Side-chain requirements of a minibinder against a CopG family protein

The surface covered by the binder was a largely helical part of a CopG family ribbon-helix-helix protein from Alphaproteobacteria, together with neighbouring loops. The binder was a 77-residue miniprotein built around two helices. All structures and binding outcomes described here were computed, and only experiment could confirm them.

Target sequence: MRHRHALYLSEAMTQRLQLVAEAHRLSKSEILERALRRYLTAENNDTSRDLINIQQEANARSLRRLERDLAIAVELTATFVRYFVMITPPLPEDTHEAARALGKLRFEQVMESVANRLKTDRGLVARVMAMVDQGHPHEPHADSRQPGEAYAPSTTDAV

Starting binder sequence: MLTPKERQKEWVLQGLEAYAAITEVRKALVRRKGKQLLARSNNEEERREIRRKVRRLKRRVDRALRRVIRFAEKRFS

A model of the two together, with the target as the first chain:
């Protein structure tokens, strides 16, 4: 199950190979196969470790970005709702149920619209990227946004 | 018979149902992101860290909702 290969080695390496083969009682082919196996294993391990480290750093950055964006969105929304609670006037009694029913219906329509925009790339981020492309060609950023993420921080940077 | 303040409280609580729905959507998005990152992870220590942060973010979103509900309850107590 061995295949013949013709190779060129420096004179010094040829001499070292012969000495090692004699000292270890191994064929030159066996020594070269062991050395090549080590090299290819080390190369694969180094490359795999680099790819794992790059992927882990990207995952960590994505999670920190989500955490920051979520914190901002949560605090802004909570601030708005507190303001809403403070300024909402009493409704006349005879309009309360009608206003409640209409408000519920309208909120459900808004939620459906938001869900559809997040699924179809028609959200705010997609619109901002379209404006950038029309005004000035840019290399795409490496950010892999998900549908459903709150607005990305890079648009905040542009403001 | 409900007073004007009691009617206002009921109206505000209906609006807070909308915020609660937003809170559920935010938690779902955090879970979805967590699943995506777990699928890309080959390191068990990283997977544990991702799971911890997903739980923490969901609790943060819930705490924000509870703060607003408590604020509204105090205003109309």
């Amino acid at each position: 199950m061995r295949h013949r290969h013709a190779l060129y080695l420096s004179e010094a390496m040829t001499q070292r190979l012969q000495l090692v083969a004699e000292a270890h009682r191994l064929s030159k082919s066996e020594i070269l196969e062991r050395a090549l196996r080590r090299y290819l294993t080390a190369e694969n391990n180094d490359t795999s470790r680099d790819l794992i480290n790059i992927q882990q750093e990207a995952n960590a950055r994505s999670l920190r970005r989500l955490e920051r964006d979520l914190a901002i969105a949560v605090e802004l929304t909570a601030t708005f709702v507190r303001y809403f609670v403070m300024i909402t006037p009493p409704l006349p009694e005879d309009t309360h149920e009608a206003a409640r029913a209409l408000g519920k219906l309208r909120f459900e329509q808004v939620m459906e619209s938001v869900a559809n925009r997040l699924k179809t790339d028609r959200g705010l981020v997609a619109r901002v990227m379209a404006m950038v492309d029309q005004g000035h060609p840019h290399e795409p950023h490496a950010d892999s946004r998900q549908p459903g993420e709150a607005y990305a921080p890079s648009t905040t940077d542009a403001v | 018979m409900l007073t004007p303040k009691e009617r206002q409280k009921e109206w505000v609580l209906q609006g807070l149902e909308a915020y609660a729905a937003i809170t559920e959507v935010r938690k779902a998005l955090v879970r979805r992101k967590g699943k995506q990152l777990l699928a890309r992870s080959n390191n068990e220590e990283e997977r544990r860290e991702i799971r911890r942060k997903v739980r923490r973010l969901k609790r943060r979103v819930d705490r924000a909702l509870r703060r607003v509900i408590r604020f509204a309850e105090k205003r109309f107590s």

The first design carried R26→Y in binder helix 1, and under this variant the predicted interaction was favoured. The starting binder could not be placed reliably on the target. Y26, by contrast, lay against target L70, A73 and V74 and formed hydrogen bonds with T77 and the A73 backbone. An aromatic ring with a hydroxyl probably suited this mostly nonpolar patch better than a charged arginine. This design became the current lead.

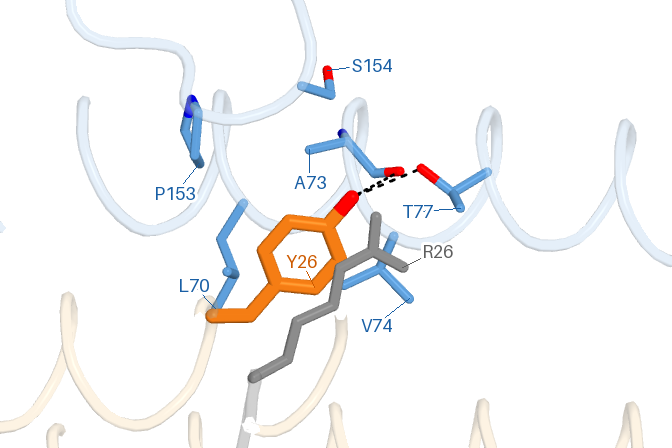
Binder R26→Y near target L70, A73, V74 and T77, with the old side chain in gray, the new one in orange and target residues in blue. The close-ups each come from a single predicted structure, whose polar contacts are dashed; the text goes by what most predictions agree on, which may be fewer bonds.

Modelled binding after R67→Q, in helix 2, was essentially unchanged. R67 had formed a salt bridge with target E75 but also lay near the positive R82, which Q67 only grazed. Losing an attraction and a repulsion together may have evened out. The mutation was not kept.

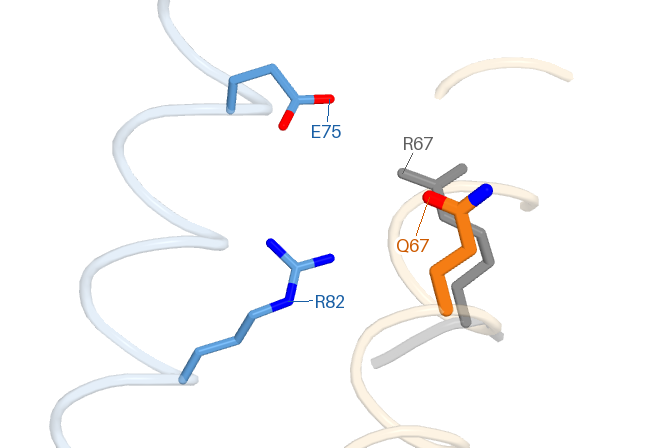
Binder R67→Q near target E75 and R82.

With L37→R in helix 1 and A64→N in helix 2, predicted binding was weaker than for the current lead. L37 had rested on target N59 and L63, and A64 had brushed V74; the mutant had no reliable placement at all. Either larger, more polar side chain might have fitted poorly, but their effects could not be separated, and both were discarded.

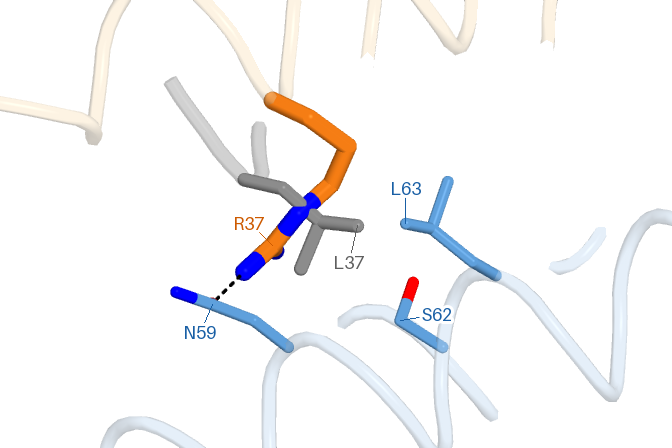
Binder L37→R near target N59, S62 and L63.

E10→R, in helix 1, was expected to come out level with the current lead. The salt bridge to target R100 disappeared, and R10 found no stable partner. The binder shifted, also losing contacts from its R7 and Q14 to the target. The salt bridge thus seemed dispensable, although E10 was retained.

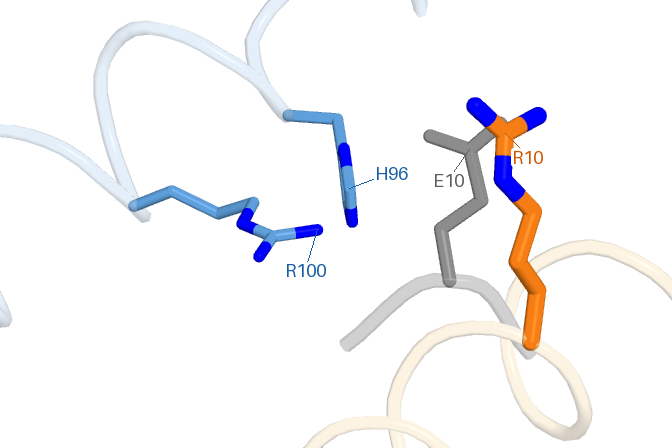
Binder E10→R near target H96 and R100.

Under the L37→S variant, the computed interaction was largely unaffected. Leucine's packing on target N59 and L63 gave way to a hydrogen bond from the binder backbone to N59. As the binder moved, its P4 and R7 engaged target L91, perhaps offsetting losses elsewhere. Leucine appeared inessential here but stayed in the current lead.

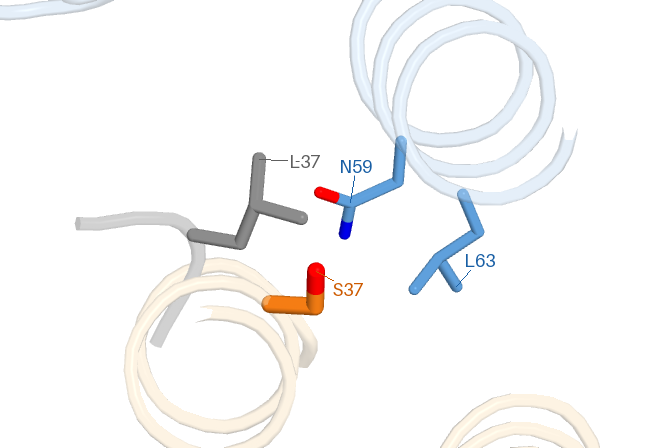
Binder L37→S near target N59 and L63.

Predicted binding after L65→Y, in helix 2, was stronger. Neither residue held a steady contact with the target, so direct interactions did not explain the gain. The binder settled differently, with its Y26 packing on target T77 and its E10 on H96, while its Y19 lost a hydrogen bond to the V74 backbone. Y65 joined Y26 in the current lead.

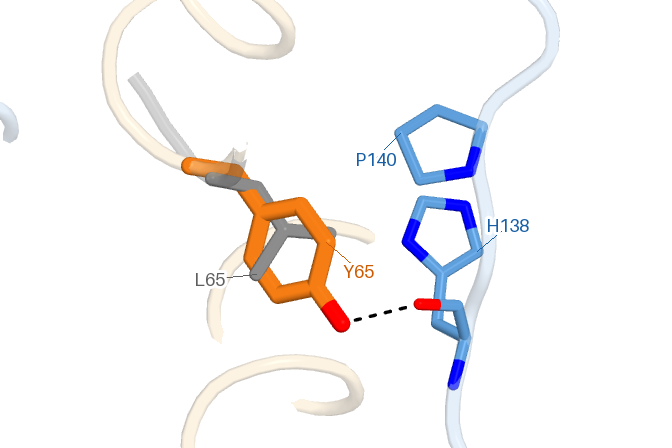
Binder L65→Y near target H138 and P140, with the old binder superimposed on the new pose.

With M1→V in the N-terminal loop and R67→D in place, modelled binding was about the same as for the current lead. V1 lost methionine's contact with target E93, and D67 gave up the E75 salt bridge for a glancing approach to R82. Binder V68 now packed on R82, possibly compensating. Neither mutation was carried forward.

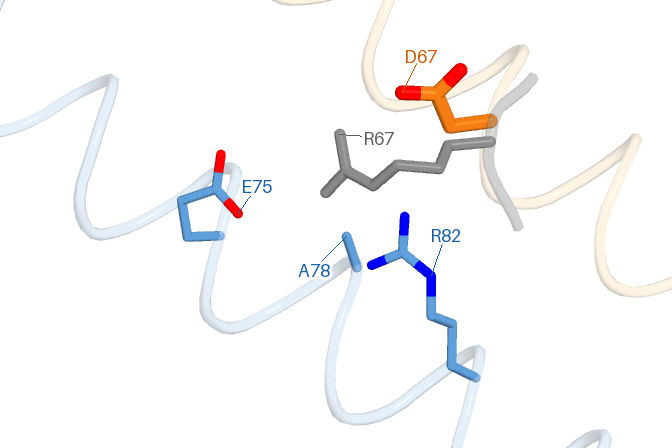
Binder R67→D near target E75, A78 and R82.

A21→K, in helix 1, was predicted to finish level with the current lead. Alanine had lacked a stable partner, whereas lysine stretched along target F107, M129 and V132 and formed a salt bridge with D133. The added contacts brought no evident benefit, and the mutation was set aside.

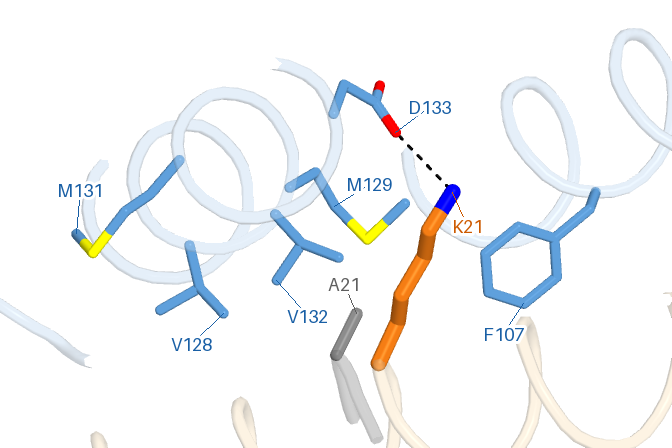
Binder A21→K near target F107, M129, V132 and D133.

Under the A21→L variant, the predicted interaction was likewise unaffected. Leucine reached target F107 and V132, while binder M1 left E93. Position 21 therefore seemed to accept charged or nonpolar bulk without rewarding either, and alanine remained.

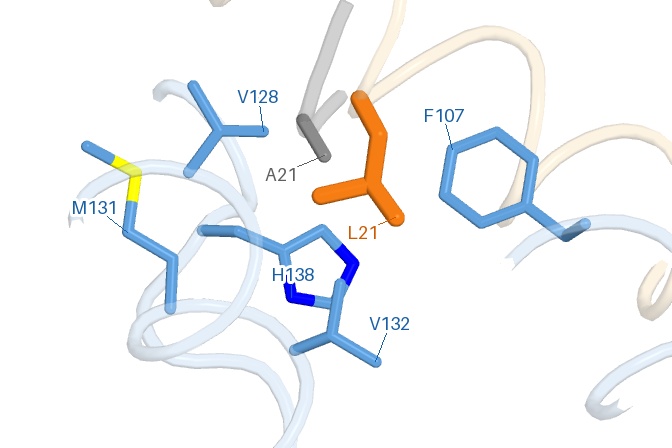
Binder A21→L near target F107 and V132.

Computed binding after Q14→L, in helix 1, was much the same. Leucine preserved the packing on target R100 but could not reproduce glutamine's hydrogen bond to its backbone. New contacts from binder R60 to target A71 and from binder V68 to target R82 may have made up the difference. Q14 was retained.

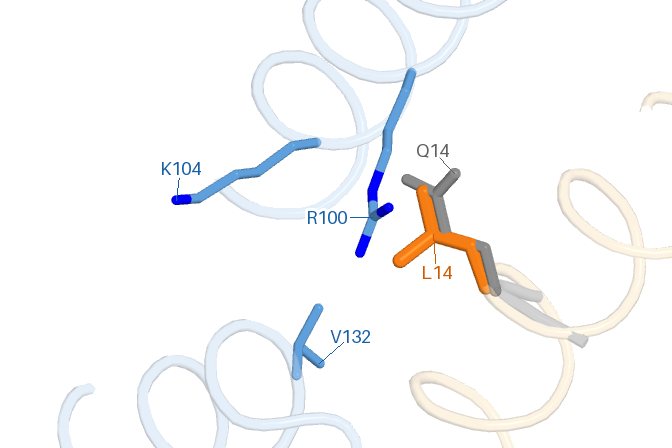
Binder Q14→L near target R100 and K104.

With K35→R in helix 1, expected binding matched that of the current lead. The binder moved, but neither side chain engaged the target consistently. A charge-preserving exchange away from the interface plausibly had little to alter, and it was not adopted.

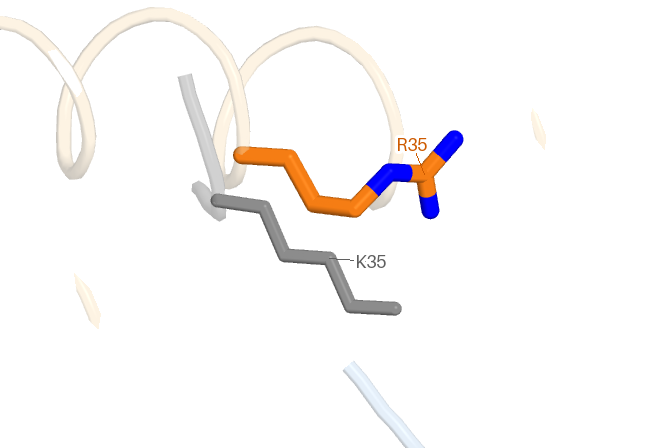
Binder K35→R, with no target residue close enough to be drawn.

The helix 2 design combining R67→V and F71→I was predicted to draw level with the current lead. V67 lost the salt bridge to target E75. F71 had spanned target R82, V85 and M86, whereas the smaller isoleucine met only R82. Neither the bridge nor the ring's full reach appeared necessary in this combination, and the current lead stood.

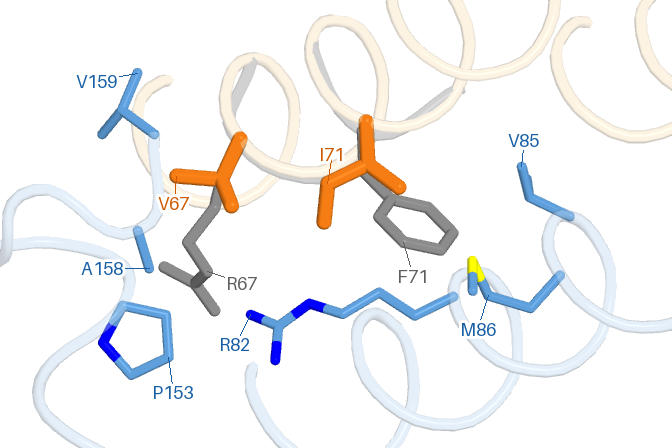
Binder F71→I and R67→V near target R82, V85 and M86, with the old binder superimposed on the new pose.

Under the V30→F variant, in helix 1, the modelled interaction was disfavoured. Valine had touched target L70, and phenylalanine extended to L63, L66 and E67 as well. However, the binder shifted: its Y26 lost both L70 and the hydrogen bond to A73, and its I22 left target F107. The large ring probably displaced more valuable contacts than it supplied, and V30 was kept.

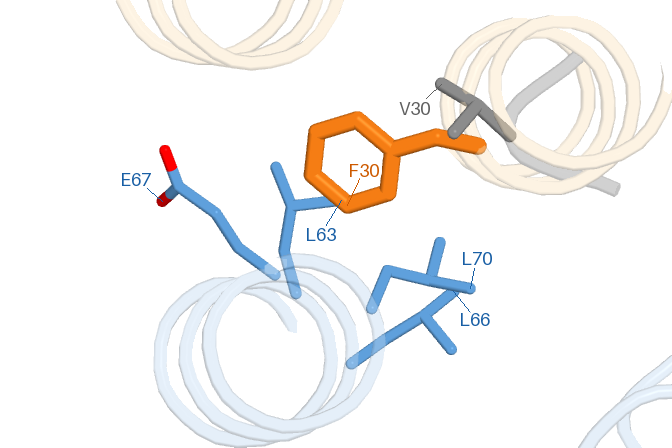
Binder V30→F near target L63, L66, E67 and L70.

Predicted binding after A20→Q and E24→L, both in helix 1, was much stronger. Neither original residue had engaged the target steadily. Q20 now lay against target P147 and L24 against V128, while binder Q14 gained a further hydrogen bond to target R100. Replacing a carboxylate with leucine beside a valine plausibly allowed nonpolar surface to be buried, though this design alone could not apportion the credit. Both mutations entered the current lead.

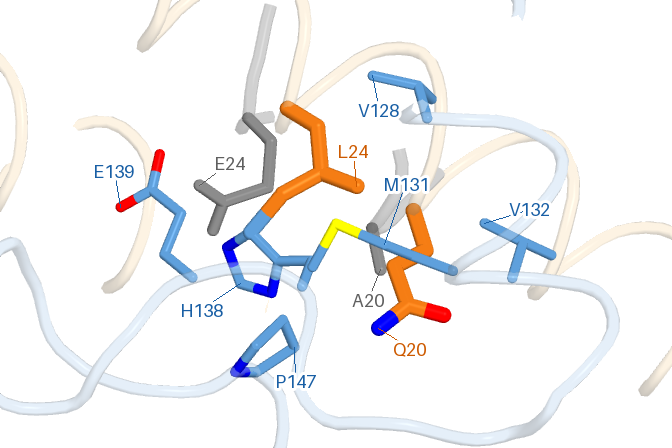
Binder E24→L and A20→Q near target V128, M131, V132 and P147.

With Q20→G in place, computed binding was about equal to that of the current lead. Glycine gave up the contact with target P147 at no apparent cost. This suggested that L24, rather than the Q20 side chain, accounted for most of the preceding gain. Q20 nevertheless remained.

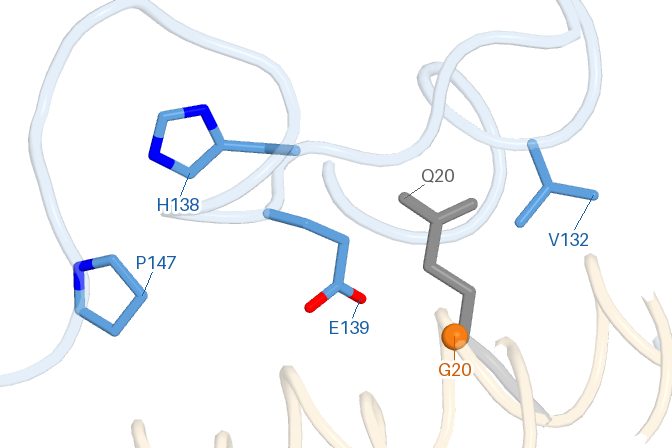
Binder Q20→G near target V132 and P147.

Q14→L together with A18→N, in helix 1, was expected to fall behind the current lead. L14 still packed on target R100 but lost glutamine's hydrogen bonds, and N18 put a polar amide against target F107, where alanine had sat. Binder R7 and Y19 also lost target contacts. The earlier tolerance of Q14→L cast suspicion on N18, but Q14 had since gained a hydrogen bond, leaving the cause uncertain. Both mutations were dropped.

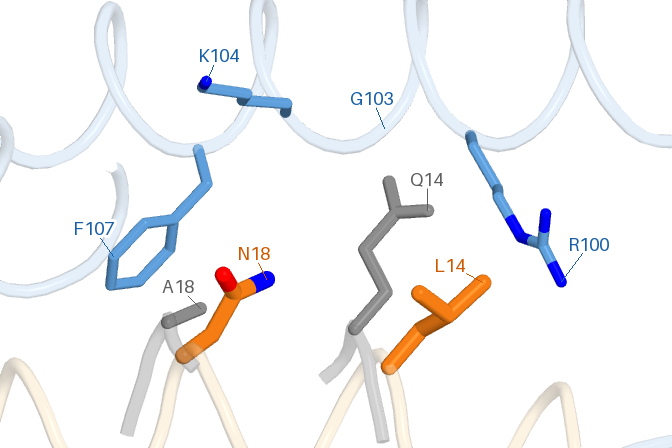
Binder Q14→L and A18→N near target R100, G103, K104 and F107.

The best design overall carried A20→Q, E24→L, R26→Y and L65→Y. It was predicted to bind far better than the starting sequence, with a confidently modelled interface in which binder Y65 also reached target P147.

Final binder sequence: MLTPKERQKEWVLQGLEAYQAITLVYKALVRRKGKQLLARSNNEEERREIRRKVRRLKRRVDRAYRRVIRFAEKRFS

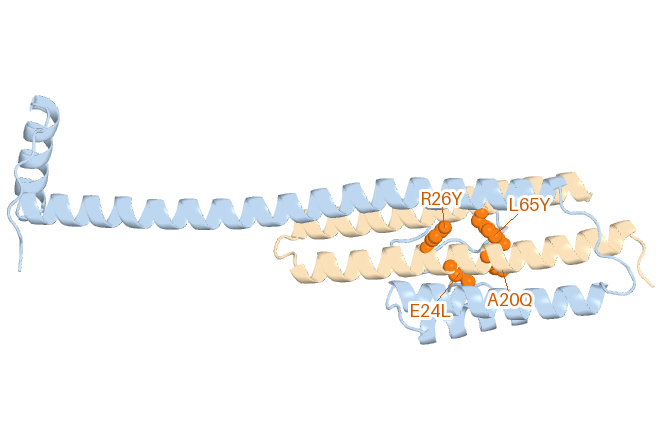
The final complex, with the target in pale blue, the binder in pale orange and side chains that differ from the start as orange spheres.

Taken together, the predictions favoured a largely nonpolar binding face supported by hydrogen bonds. They preferred tyrosine at binder position 26, against target L70, A73, V74 and T77, and probably leucine at 24, against target V128. Tyrosine at 65 also helped, for less clear reasons. The modelled interface further rested on binder W11 against target F84, T88, L91 and R100, on binder Y19 and I22 around target T77, and on binder L57 against target L66 and L70, although none of these was varied.

The predictions also favoured a compact residue at binder position 30 and, more tentatively, alanine at 18 beside target F107, with glutamine at 14 bonding to target R100. Binder positions 20, 21, 35 and 67 tolerated the changes tried, and extra contacts or salt bridges did not in themselves improve predicted binding. The changes to avoid were a bulky ring at 30 and the pairings of L37→R with A64→N and Q14→L with A18→N.